Reading a Designed Interface: A Minibinder Against a Faustovirus YwqK Protein

What is the target? It is the toxin-antitoxin system protein YwqK from Faustovirus, a giant virus that infects amoebae, and the chain shown may be only one domain of it. The binder is a minibinder of 74 residues. All the structures and outcomes here are computed: a structure prediction model's own score for the interface ranks each variant, and nothing is measured at the bench.

The target's sequence is: MSYNCYLMKFNFAFIKLKFVCYKTPKGGTMSAPKKPQVLIEEFEHGKCESEITSTDGRDIIKHGPSKTWLKSRLVLSEHYKHGKRDGLQTKYYTNGDVYKTVNWVDGVKHGDVCVNLENGNCVKYTNVNGEISGPKYTWNARGDLIECVEFD

The binder starts as: MEEEEEEEIREDLIERVRILVRYMKKDPDIAEKILKKLRTMPVSEAAEIYQELLDRVVSKNLFDDDDDDEEEED

Predicted complex (target, then binder):
Amino acid sequence: MSYNCYLMKFNFAFIKLKFVCYKTPKGGTMSAPKKPQVLIEEFEHGKCESEITSTDGRDIIKHGPSKTWLKSRLVLSEHYKHGKRDGLQTKYYTNGDVYKTVNWVDGVKHGDVCVNLENGNCVKYTNVNGEISGPKYTWNARGDLIECVEFD
Amino acid sequence: MEEEEEEEIREDLIERVRILVRYMKKDPDIAEKILKKLRTMPVSEAAEIYQELLDRVVSKNLFDDDDDDEEEED
């Protein structure tokens, strides 16, 4: 087993980029790589780990999950396809509770959004091609519907 | 305790975004608006903005690494 961790030359004193590439053992010519390539972006109080792909050997492109920690607390979890957000995005409070979920399609917000506010209120709405569409609901901490606003 | 730690995280993110927007040569008015918003948004949203800016900077430098100019005009 032979794996490389590359430190990219980058002219920022506060950012260290590490490229982790897993190699398939010699003789596995018919099998796909067993583990994804990962870009690690480290800074003083945080880290981002993103699965990546490379097309034609030139680009490092996010493809798969991407997670950001600040002071060892997961604050952001996303999914990418070919460099664009695609799938579920979860944003967290620093205490680990879910703050907000957003759905993305091909780099554009599309689908349900849920927001859990600190006062216990919950907001839900839907994006269609980046725009709020249809009802936006707000419930209080007791579960009572306290607001509904129609968009479109 | 959580408020103090969150403020420390926020100030670090603000400083890192400041460096990125200067490196990208963003319009100063636009850069100030971005930095101003970072002071009041949730930390996870600030982290999202930081990641977007960092991605642009990283992508640009990966394309240009081979063309690092060793020739000085000096």
């Amino acid at each position: 087993m032979s794996y490389n961790c590359y430190l990219m030359k980058f002219n920022f004193a506060f950012i260290k980029l590490k490229f982790v590439c897993y190699k398939t053992p010699k003789g596995g010519t018919m099998s796909a790589p067993k583990k994804p390539q990962v870009l690690i972006e480290e800074f003083e109080h945080g880290k981002c780990e993103s699965e990546i792909t490379s097309t034609d050997g030139r680009d490092i492109i996010k493809h798969g999950p991407s997670k950001t920690w600040l002071k060892s607390r997961l604050v952001l979890s996303e999914h990418y396809k070919h460099g664009k957000r695609d799938g579920l995005q979860t944003k967290y409070y620093t205490n680990g509770d879910v703050y907000k979920t957003v759905n993305w399609v091909d780099g554009v917000k599309h689908g349900d959004v849920c927001v859990n506010l600190e006062n216990g209120n919950c907001v839900k709405y839907t994006n269609v091609n980046g725009e709020i569409s249809g009802p936006k609901y707000t419930w209080n901490a007791r579960g009572d519907l306290i607001e509904c606003v129609e968009f479109d | 305790m959580e408020e103090e730690e969150e403020e420390e995280i926020r100030e670090d993110l603000i400083e890192r975004v400041r460096i990125l927007v200067r490196y990208m040569k963003k319009d100063p008015d636009i850069a100030e608006k971005i930095l101003k918003k970072l002071r009041t948004m949730p930390v996870s949203e600030a982290a999202e903005i930081y990641q977007e800016l960092l991605d642009r900077v990283v992508s640009k430098n990966l394309f240009d690494d081979d063309d690092d100019d060793e020739e000085e005009e000096d």

What does the site offer? Mostly the faces of β-strands, with a few loops at the edge. Greasy and aromatic side chains (Phe14, Leu17, Phe43, Leu70, Val75) lie among basic ones (Lys62, Lys71, Arg85, Lys91) and acidic ones (Glu41, Glu44, Glu78). The starting binder is modelled as meeting this surface chiefly with helix 1 and helix 3. Each variant below is compared with the running best, which at first is the starting design.

1. Problem: Is arginine 16 to aspartate, on helix 1 of the binder, predicted to weaken the interaction between the binder and the target?
Solution: Yes, the prediction weakens greatly, and the running best stays as it is. In that design the binder's Arg16 lies against the target's Phe43. With Asp16 the model settles on no dependable placement, so there are no new contacts to read. A likely reason is that aspartate is shorter and reverses the charge, so it cannot replace arginine's long side chain against the ring.

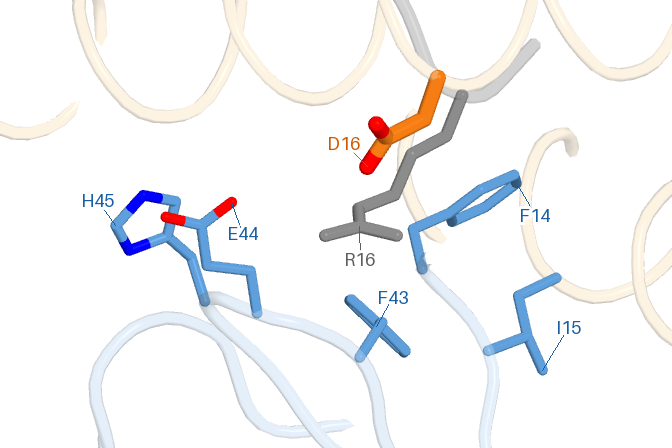
Arginine 16 to aspartate, old side chain gray and new one orange, laid onto the earlier design's pose, with the target's Phe14, Ile15, Phe43, Glu44 and His45 in blue. Each close-up shows one of several predicted models, with close polar atoms joined by dashes; the text goes by what most predictions agree on, which may be fewer bonds.

2. Problem: Could you kindly advise me whether glutamate 8 to tyrosine, on helix 1, together with glutamate 48 to alanine, on helix 3, is predicted to weaken or strengthen the grip of this binder on the target?
Solution: It weakens it, by the prediction, and neither substitution is kept. Before the change, the binder's Glu8 forms a salt bridge with the target's Lys71, while Glu48 forms one with Lys91 and hydrogen-bonds to Gln89, despite sitting near the like-charged Glu78. The variant yields no trustworthy pose. Both substitutions remove a negative charge that faces a lysine, which may be the cost, but this variant cannot divide the blame between them.

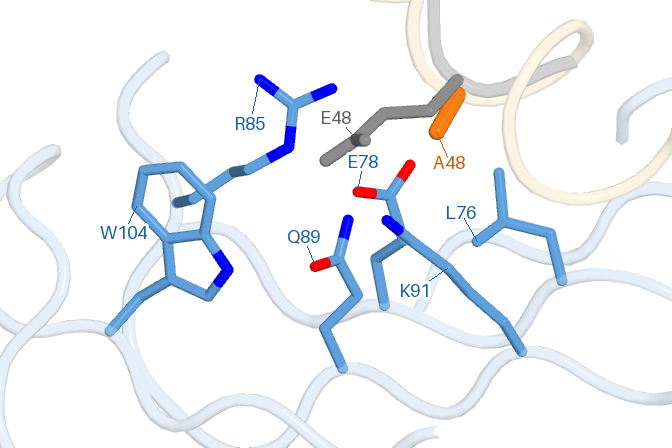
Glutamate 48 to alanine, with the target's Leu76, Glu78, Arg85, Gln89, Lys91 and Trp104.

3. Problem: Does the serine 44 to glycine variant, changed on helix 3, bind the target less well than the running best, as far as the model can tell?
Solution: No, it is predicted to bind about as well, so the running best is retained. Ser44 touches the target's Val75 and Lys91. Gly44 has no side chain to do so, but its backbone hydrogen-bonds to the backbone of Tyr92. Nearby, the binder's Val43 gains contact with Val75 and Thr94, and Glu6 gains a hydrogen bond to Thr94. Perhaps these gains offset the small loss.

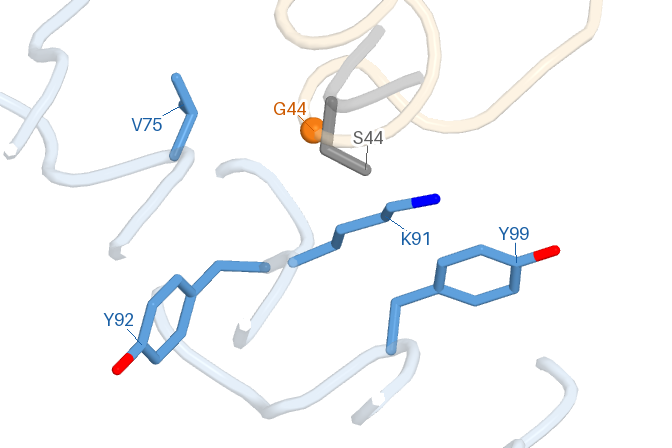
Serine 44 to glycine, with the target's Val75, Lys91, Tyr92 and Tyr99.

4. Problem: Will valine 58 to arginine, on helix 3, let the binder engage the target more strongly in the prediction?
Solution: Yes, more strongly, and Arg58 is carried forward in the new running best. Val58 rests on the target's Leu17. Arg58 instead reaches Phe10 and forms a salt bridge with Glu41, though it also comes near the like-charged Lys62. The attraction between arginine and the acidic Glu41 probably outweighs that repulsion.

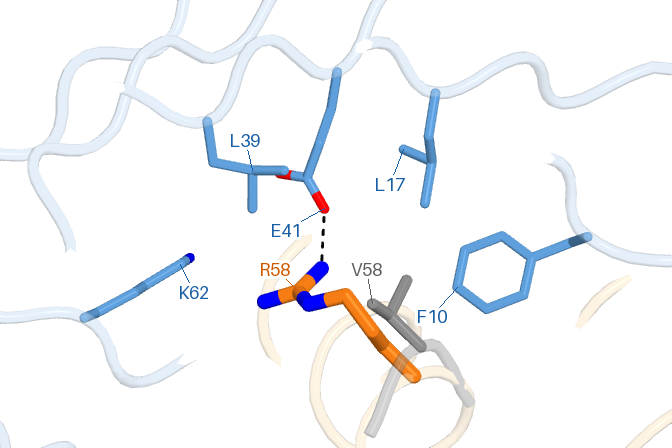
Valine 58 to arginine, with the target's Phe10, Leu17, Leu39, Glu41 and Lys62.

5. Problem: Does aspartate 12 to glutamate, on helix 1, weaken the predicted interaction between the binder and the target?
Solution: No, the interaction is predicted to tighten, and Glu12 joins Arg58 in the running best. Asp12 touches the target's His45 and sits near Glu44, a like charge. Glu12 keeps that awkward neighbor, yet its side chain hydrogen-bonds to the backbone of Glu44 and His45 and to the side chain of His45, and it also meets Phe43. The charge is the same and the side chain is longer, so extra reach is the natural inference.

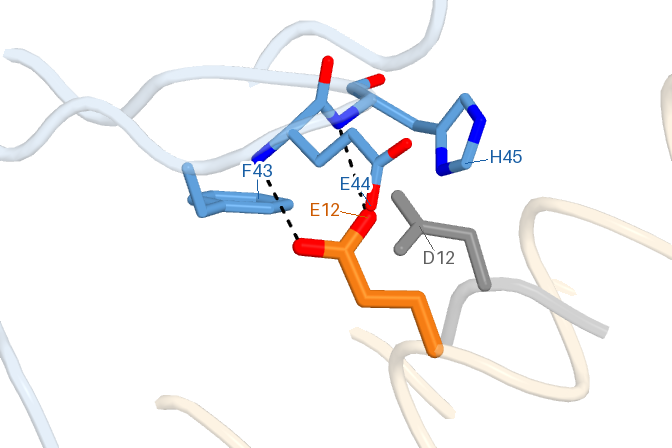
Aspartate 12 to glutamate, with the target's Phe43, Glu44 and His45.

6. Problem: Could you kindly advise me whether glutamate 12 to lysine, at that same place on helix 1, is predicted to weaken or strengthen the binder's grip?
Solution: It weakens it greatly, according to the model, so Glu12 stays. Lys12 still lies against the target's His45, but the hydrogen bonds made by Glu12 are gone, as is its contact with Phe43. Elsewhere the binder's Met1 loses Thr94 and Arg58 loses Ile60. One might have expected a positive charge to welcome the nearby Glu44. The likelier lesson is that the lost hydrogen bonds matter more here than that possible attraction.

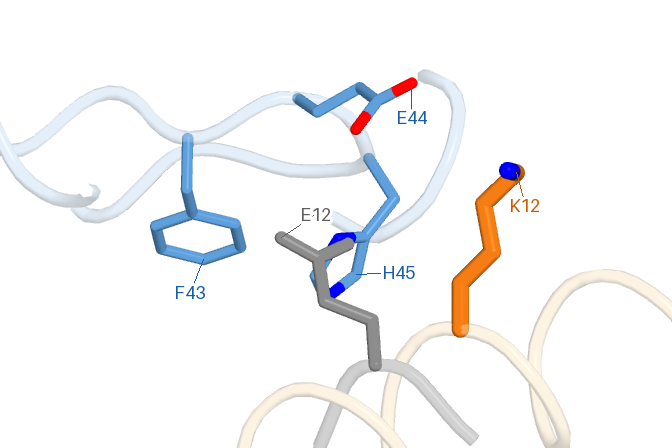
Glutamate 12 to lysine, with the target's Phe43, Glu44 and His45.

7. Problem: Does the variant with tyrosine 23 to phenylalanine, on helix 1, and glutamate 52 to isoleucine, on helix 3, bind the target less well than the running best in the prediction?
Solution: No, it is predicted to bind better, and both substitutions are carried forward. Tyr23 lies against the target's Phe12; Phe23 lies against Phe14 instead, still ring near ring. Glu52 holds Arg85 in a salt bridge, whereas Ile52 has only slight contact with it. The binder's Asp55 now forms a salt bridge with Arg85 and touches Tyr80, while losing its packing against Lys62. That handover may explain why losing Glu52 is tolerated, but the two substitutions came together and the gain cannot be assigned to either.

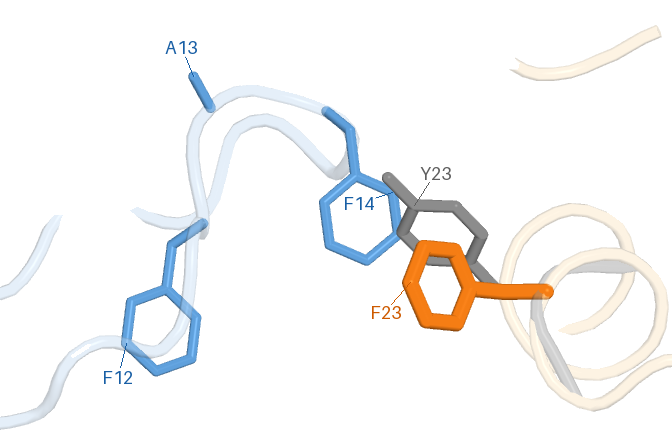
Tyrosine 23 to phenylalanine, with the target's Phe12, Ala13 and Phe14.

8. Problem: Will isoleucine 19 to glutamine, on helix 1, let the binder engage the target more strongly, by the model's reckoning?
Solution: No, less strongly, and Ile19 is kept. Ile19 sits against the target's Phe14 and Ile15; Gln19 keeps only Phe14. The binder's Ile9 also loses His45, and Arg16 loses a hydrogen bond to the backbone of Ile15. Glutamine's polar end is probably a poor match for these two greasy neighbors.

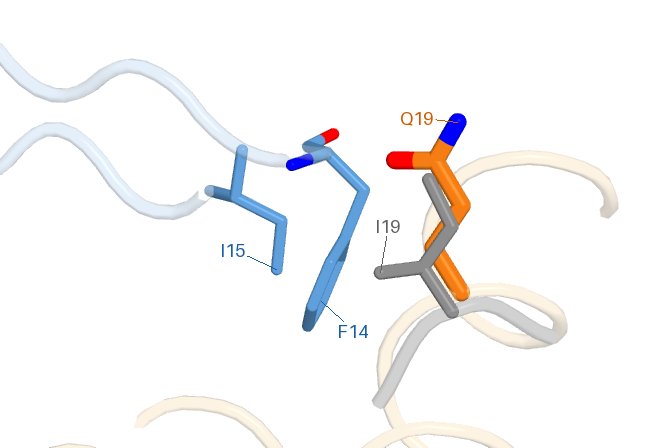
Isoleucine 19 to glutamine, with the target's Phe14 and Ile15.

9. Problem: Is glutamate 73 to serine, in the binder's tail, predicted to weaken the interaction between the binder and the target?
Solution: No, the predicted interaction is essentially unaffected, and the running best is unchanged. Neither Glu73 nor Ser73 has a lasting contact with the target. Removing a charge here has little to act upon, which fits the flat result.

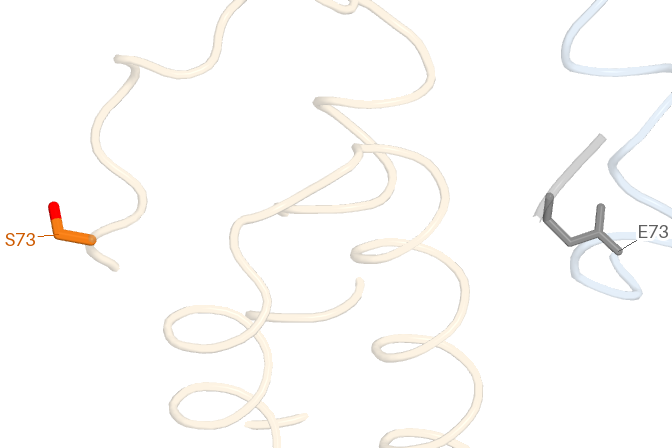
Glutamate 73 to serine, with the old binder laid onto the new pose and no target residue close enough to be drawn.

10. Problem: Could you kindly advise me whether leucine 20 to methionine, on helix 1, together with proline 42 to glutamate, in the loop before helix 3, is predicted to weaken or strengthen the grip?
Solution: It weakens it greatly in the prediction, and neither substitution is adopted. In the running best, Leu20 sits against the target's Ile15 and Pro42 against Tyr99. The variant gives no pose worth reading. Glutamate brings a charge to a place where proline met an aromatic ring, while methionine is still greasy, but the pair was tried as one and the blame stays undivided.

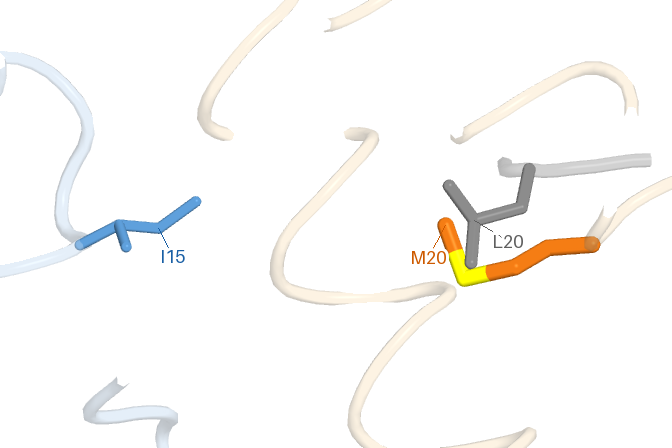
Leucine 20 to methionine, with the target's Ile15.

11. Problem: Does the serine 44 to valine variant, back on helix 3, bind the target less well than the running best, in the model's view?
Solution: No, just as well by the prediction, and Ser44 remains. Val44 keeps the target's Val75 and Lys91 and adds Tyr99. Around it, the binder's Leu13 gains Phe43, Ala47 gains Leu70 and Glu48 gains Leu76. Against this, Glu48 loses its packing on Lys91, Gln51 its hydrogen bond to Lys62, and Asp55 its contact with Tyr80. Gains and losses seem roughly to cancel, as they did with glycine here.

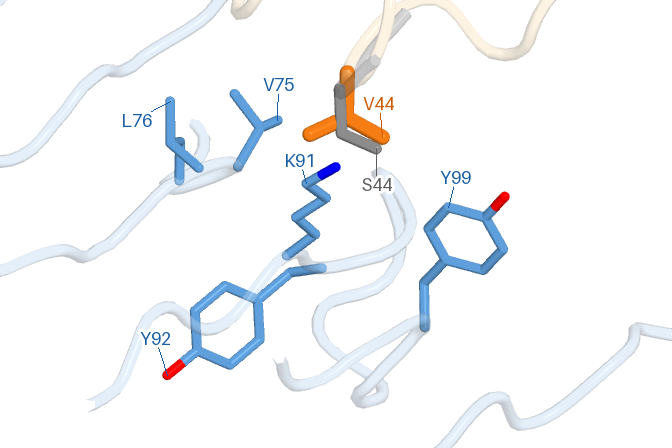
Serine 44 to valine, with the target's Val75, Leu76, Lys91, Tyr92 and Tyr99.

12. Problem: Will leucine 54 to glutamine, on helix 3, let the binder engage the target more strongly, if the prediction is to be believed?
Solution: No, less strongly, and Leu54 stays. In the running best it lies against the target's Leu17. Gln54 loses that partner and has only a faint contact with Glu41. The binder's Arg16 loses hydrogen bonds to the backbone of Ile15 and Lys16, and Leu20 loses Ile15; new contacts from Ile19 to Phe12 and from Arg58 to Leu39 do not make up the difference. A polar side chain is likely a poor substitute beside a leucine.

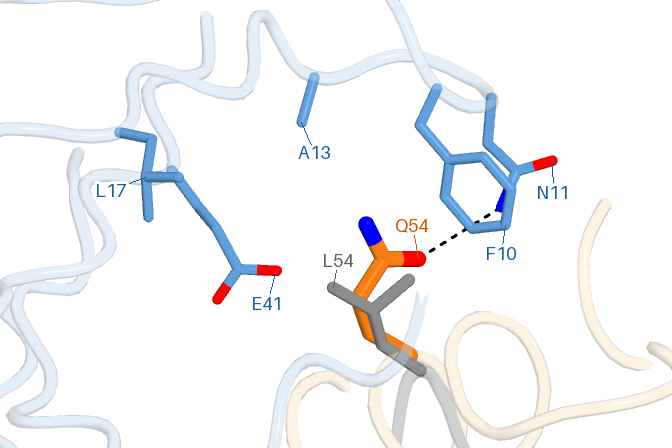
Leucine 54 to glutamine, with the target's Phe10, Asn11, Ala13, Leu17 and Glu41.

13. Problem: Does leucine 20 to alanine, on helix 1, weaken the predicted interaction between the binder and the target?
Solution: Yes, it is predicted to weaken it greatly, and Leu20 is retained. Leu20 touches the target's Ile15, and Ala20 has no lasting target contact. The binder's Ile9 loses His45, Glu12 loses Phe43, and Arg16 loses a hydrogen bond to the backbone of Ile15; Val57 gains only Phe12. Alanine is greasy too, so lost size is the probable fault. This time position 20 is tested alone.

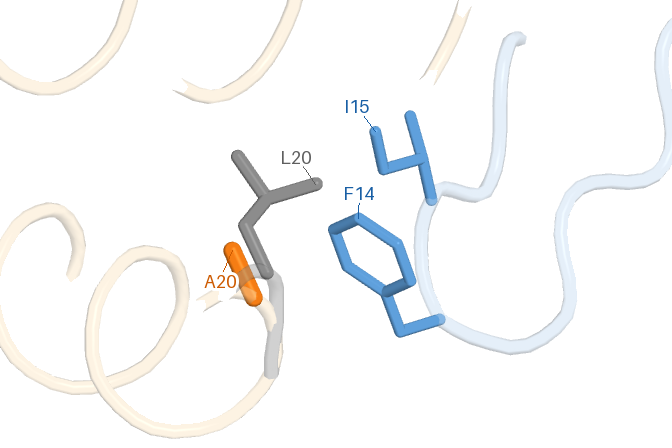
Leucine 20 to alanine, with the target's Phe14 and Ile15.

14. Problem: Could you kindly advise me whether leucine 54 to histidine, on helix 3, is predicted to weaken or strengthen the binder's grip?
Solution: It weakens it greatly in the model, so leucine holds its place again. His54, like Gln54 before it, gives up the target's Leu17 for a marginal contact with Glu41, and the binder's Ile9 loses His45. Two different polar side chains have now done worse here, which suggests that the spot beside Leu17 prefers a greasy one.

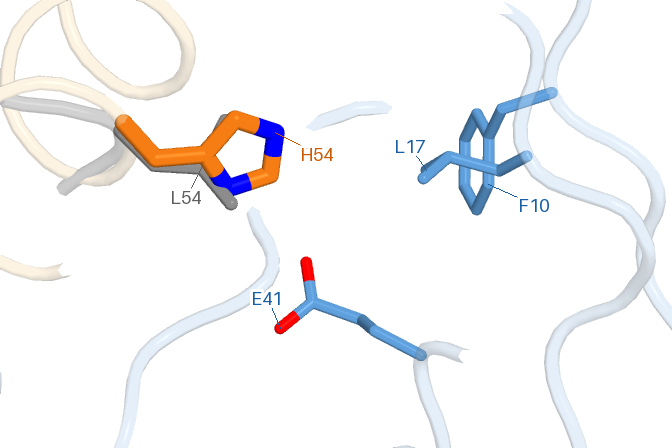
Leucine 54 to histidine, with the target's Phe10, Leu17 and Glu41.

15. Problem: Does the aspartate 66 to leucine variant, changed in the loop after helix 3, bind the target less well than the running best in the prediction?
Solution: No, just as well, and the running best does not move. Neither Asp66 nor Leu66 keeps a steady contact with the target. The binder's Arg58 picks up Phe12, with no clear benefit. A greasy side chain probably needs a partner within reach before it can help.

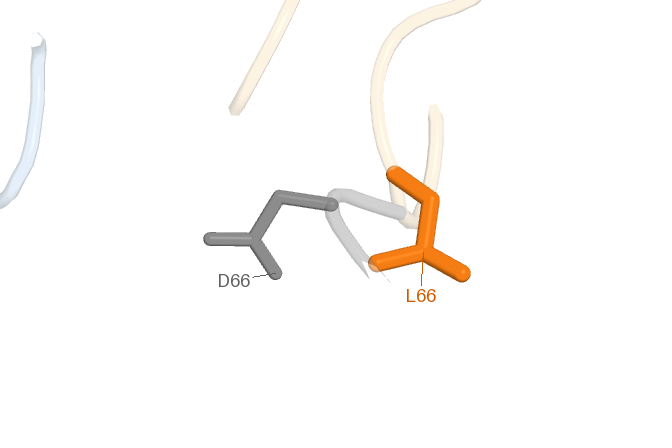
Aspartate 66 to leucine, with the old binder laid onto the new pose and no target residue close enough to be drawn.

16. Problem: Will aspartate 66 to tyrosine, at the same loop position, let the binder engage the target more strongly, as predicted?
Solution: No, about as strongly, and Asp66 stays. Even a large aromatic side chain finds no lasting target contact from here. Charged, greasy or aromatic, the residue at 66 appears to matter little to the predicted interface.

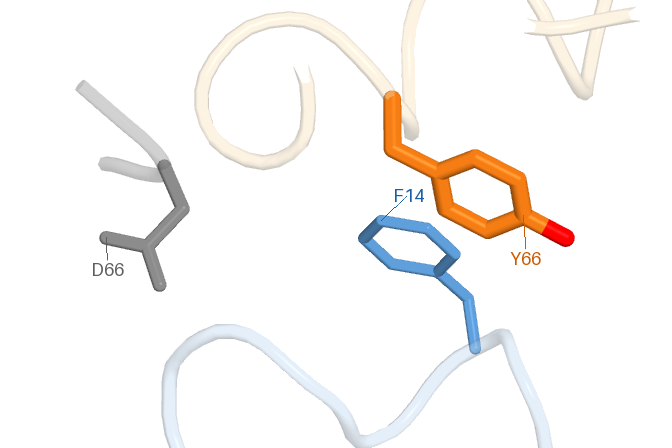
Aspartate 66 to tyrosine, with the old binder laid onto the new pose and the target's Phe14 drawn.

17. Problem: Is glutamate 48 to arginine, on helix 3, predicted to weaken the interaction between the binder and the target?
Solution: Yes, it weakens it greatly by the model's estimate, and Glu48 is kept. Glu48 has its salt bridge to the target's Lys91 and its hydrogen bond to Gln89, with Glu78 close by. Arg48 leaves the model without a settled pose. Arginine might have suited Glu78, but it would set a positive charge near Lys91, and that is the plausible cost. Here position 48 changes alone, so its importance no longer rests on the earlier pair.

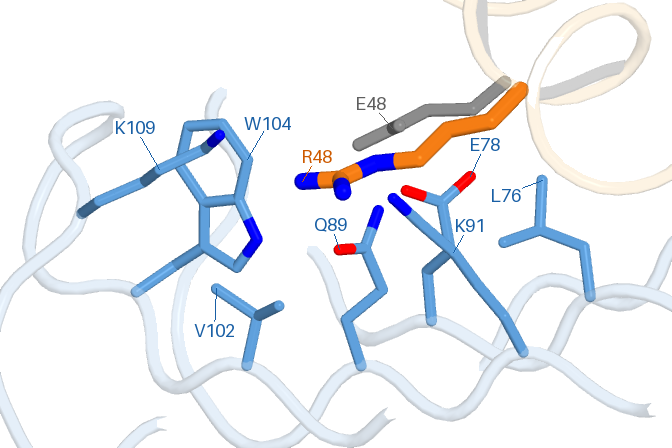
Glutamate 48 to arginine, laid onto the earlier design's pose, with the target's Leu76, Glu78, Gln89, Lys91, Val102, Trp104 and Lys109.

18. Problem: Could you kindly advise me whether alanine 47 to asparagine, next door on helix 3, is predicted to weaken or strengthen the grip of this binder?
Solution: It weakens it greatly, the model predicts, and Ala47 remains. Ala47 makes only light contact with the target's Thr68, Leu70, Val75 and Leu76, yet with Asn47 no convincing pose emerges. Asparagine is larger and more polar, so it probably fits poorly among these mostly greasy neighbors.

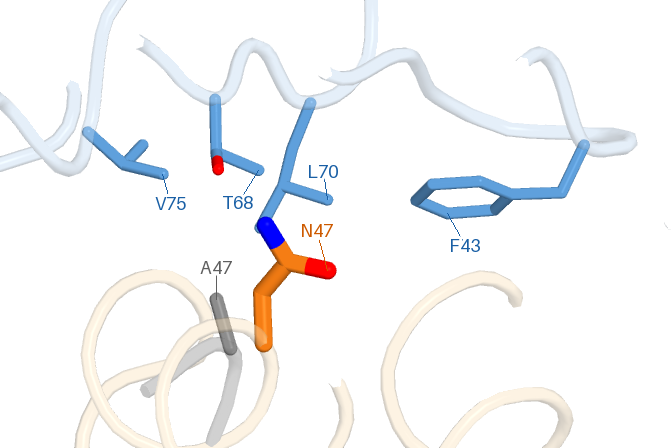
Alanine 47 to asparagine, laid onto the earlier design's pose, with the target's Phe43, Thr68, Leu70 and Val75.

The overall best is therefore the design carrying Glu12, Phe23, Ile52 and Arg58, predicted to be far better than the start. Whether it binds in reality is unknown.

Its sequence is: MEEEEEEEIREELIERVRILVRFMKKDPDIAEKILKKLRTMPVSEAAEIYQILLDRVRSKNLFDDDDDDEEEED

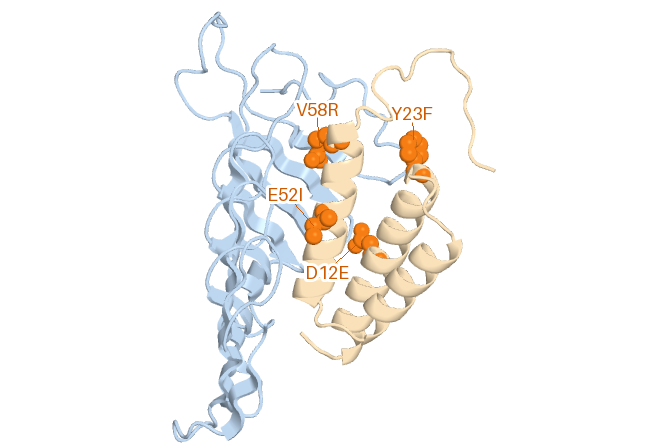
The whole final complex, target pale blue and binder pale orange, with the side chains that differ from the start as orange spheres.

What, then, does this target want from a binder? The predictions favor greasy side chains on helix 1 facing the Phe14 and Ile15 loop: isoleucine at 19, and at 20 a leucine, since alanine is too little. On helix 3 they favor leucine at 54, beside Leu17, and a small alanine at 47, among Leu70, Val75 and Leu76. Polar replacements at 19, 47 and 54 all fared worse.

Charge has to be placed with care. The predictions favor glutamate at 48, facing Lys91 and Gln89, and arginine at 58, facing Glu41. Arginine at 16 does better than aspartate. At 12 they favor glutamate, long enough to hydrogen-bond around Glu44 and His45; aspartate does less well, and lysine much worse. A favorable charge on one neighbor is no guarantee, as both Lys12 and Arg48 show.

Some lessons stay open. Phenylalanine at 23 and isoleucine at 52 improved the prediction only as a pair. Keeping glutamate at 8 and proline at 42 is prudent, but neither was tested alone. Position 44 accepts serine, glycine or valine alike, and the changes tried at 66 and 73, out of the target's steady reach, made no real difference. The predictions thus favor spending effort where the helices meet the target, and avoiding polar side chains in greasy spots and positive charge beside Lys91.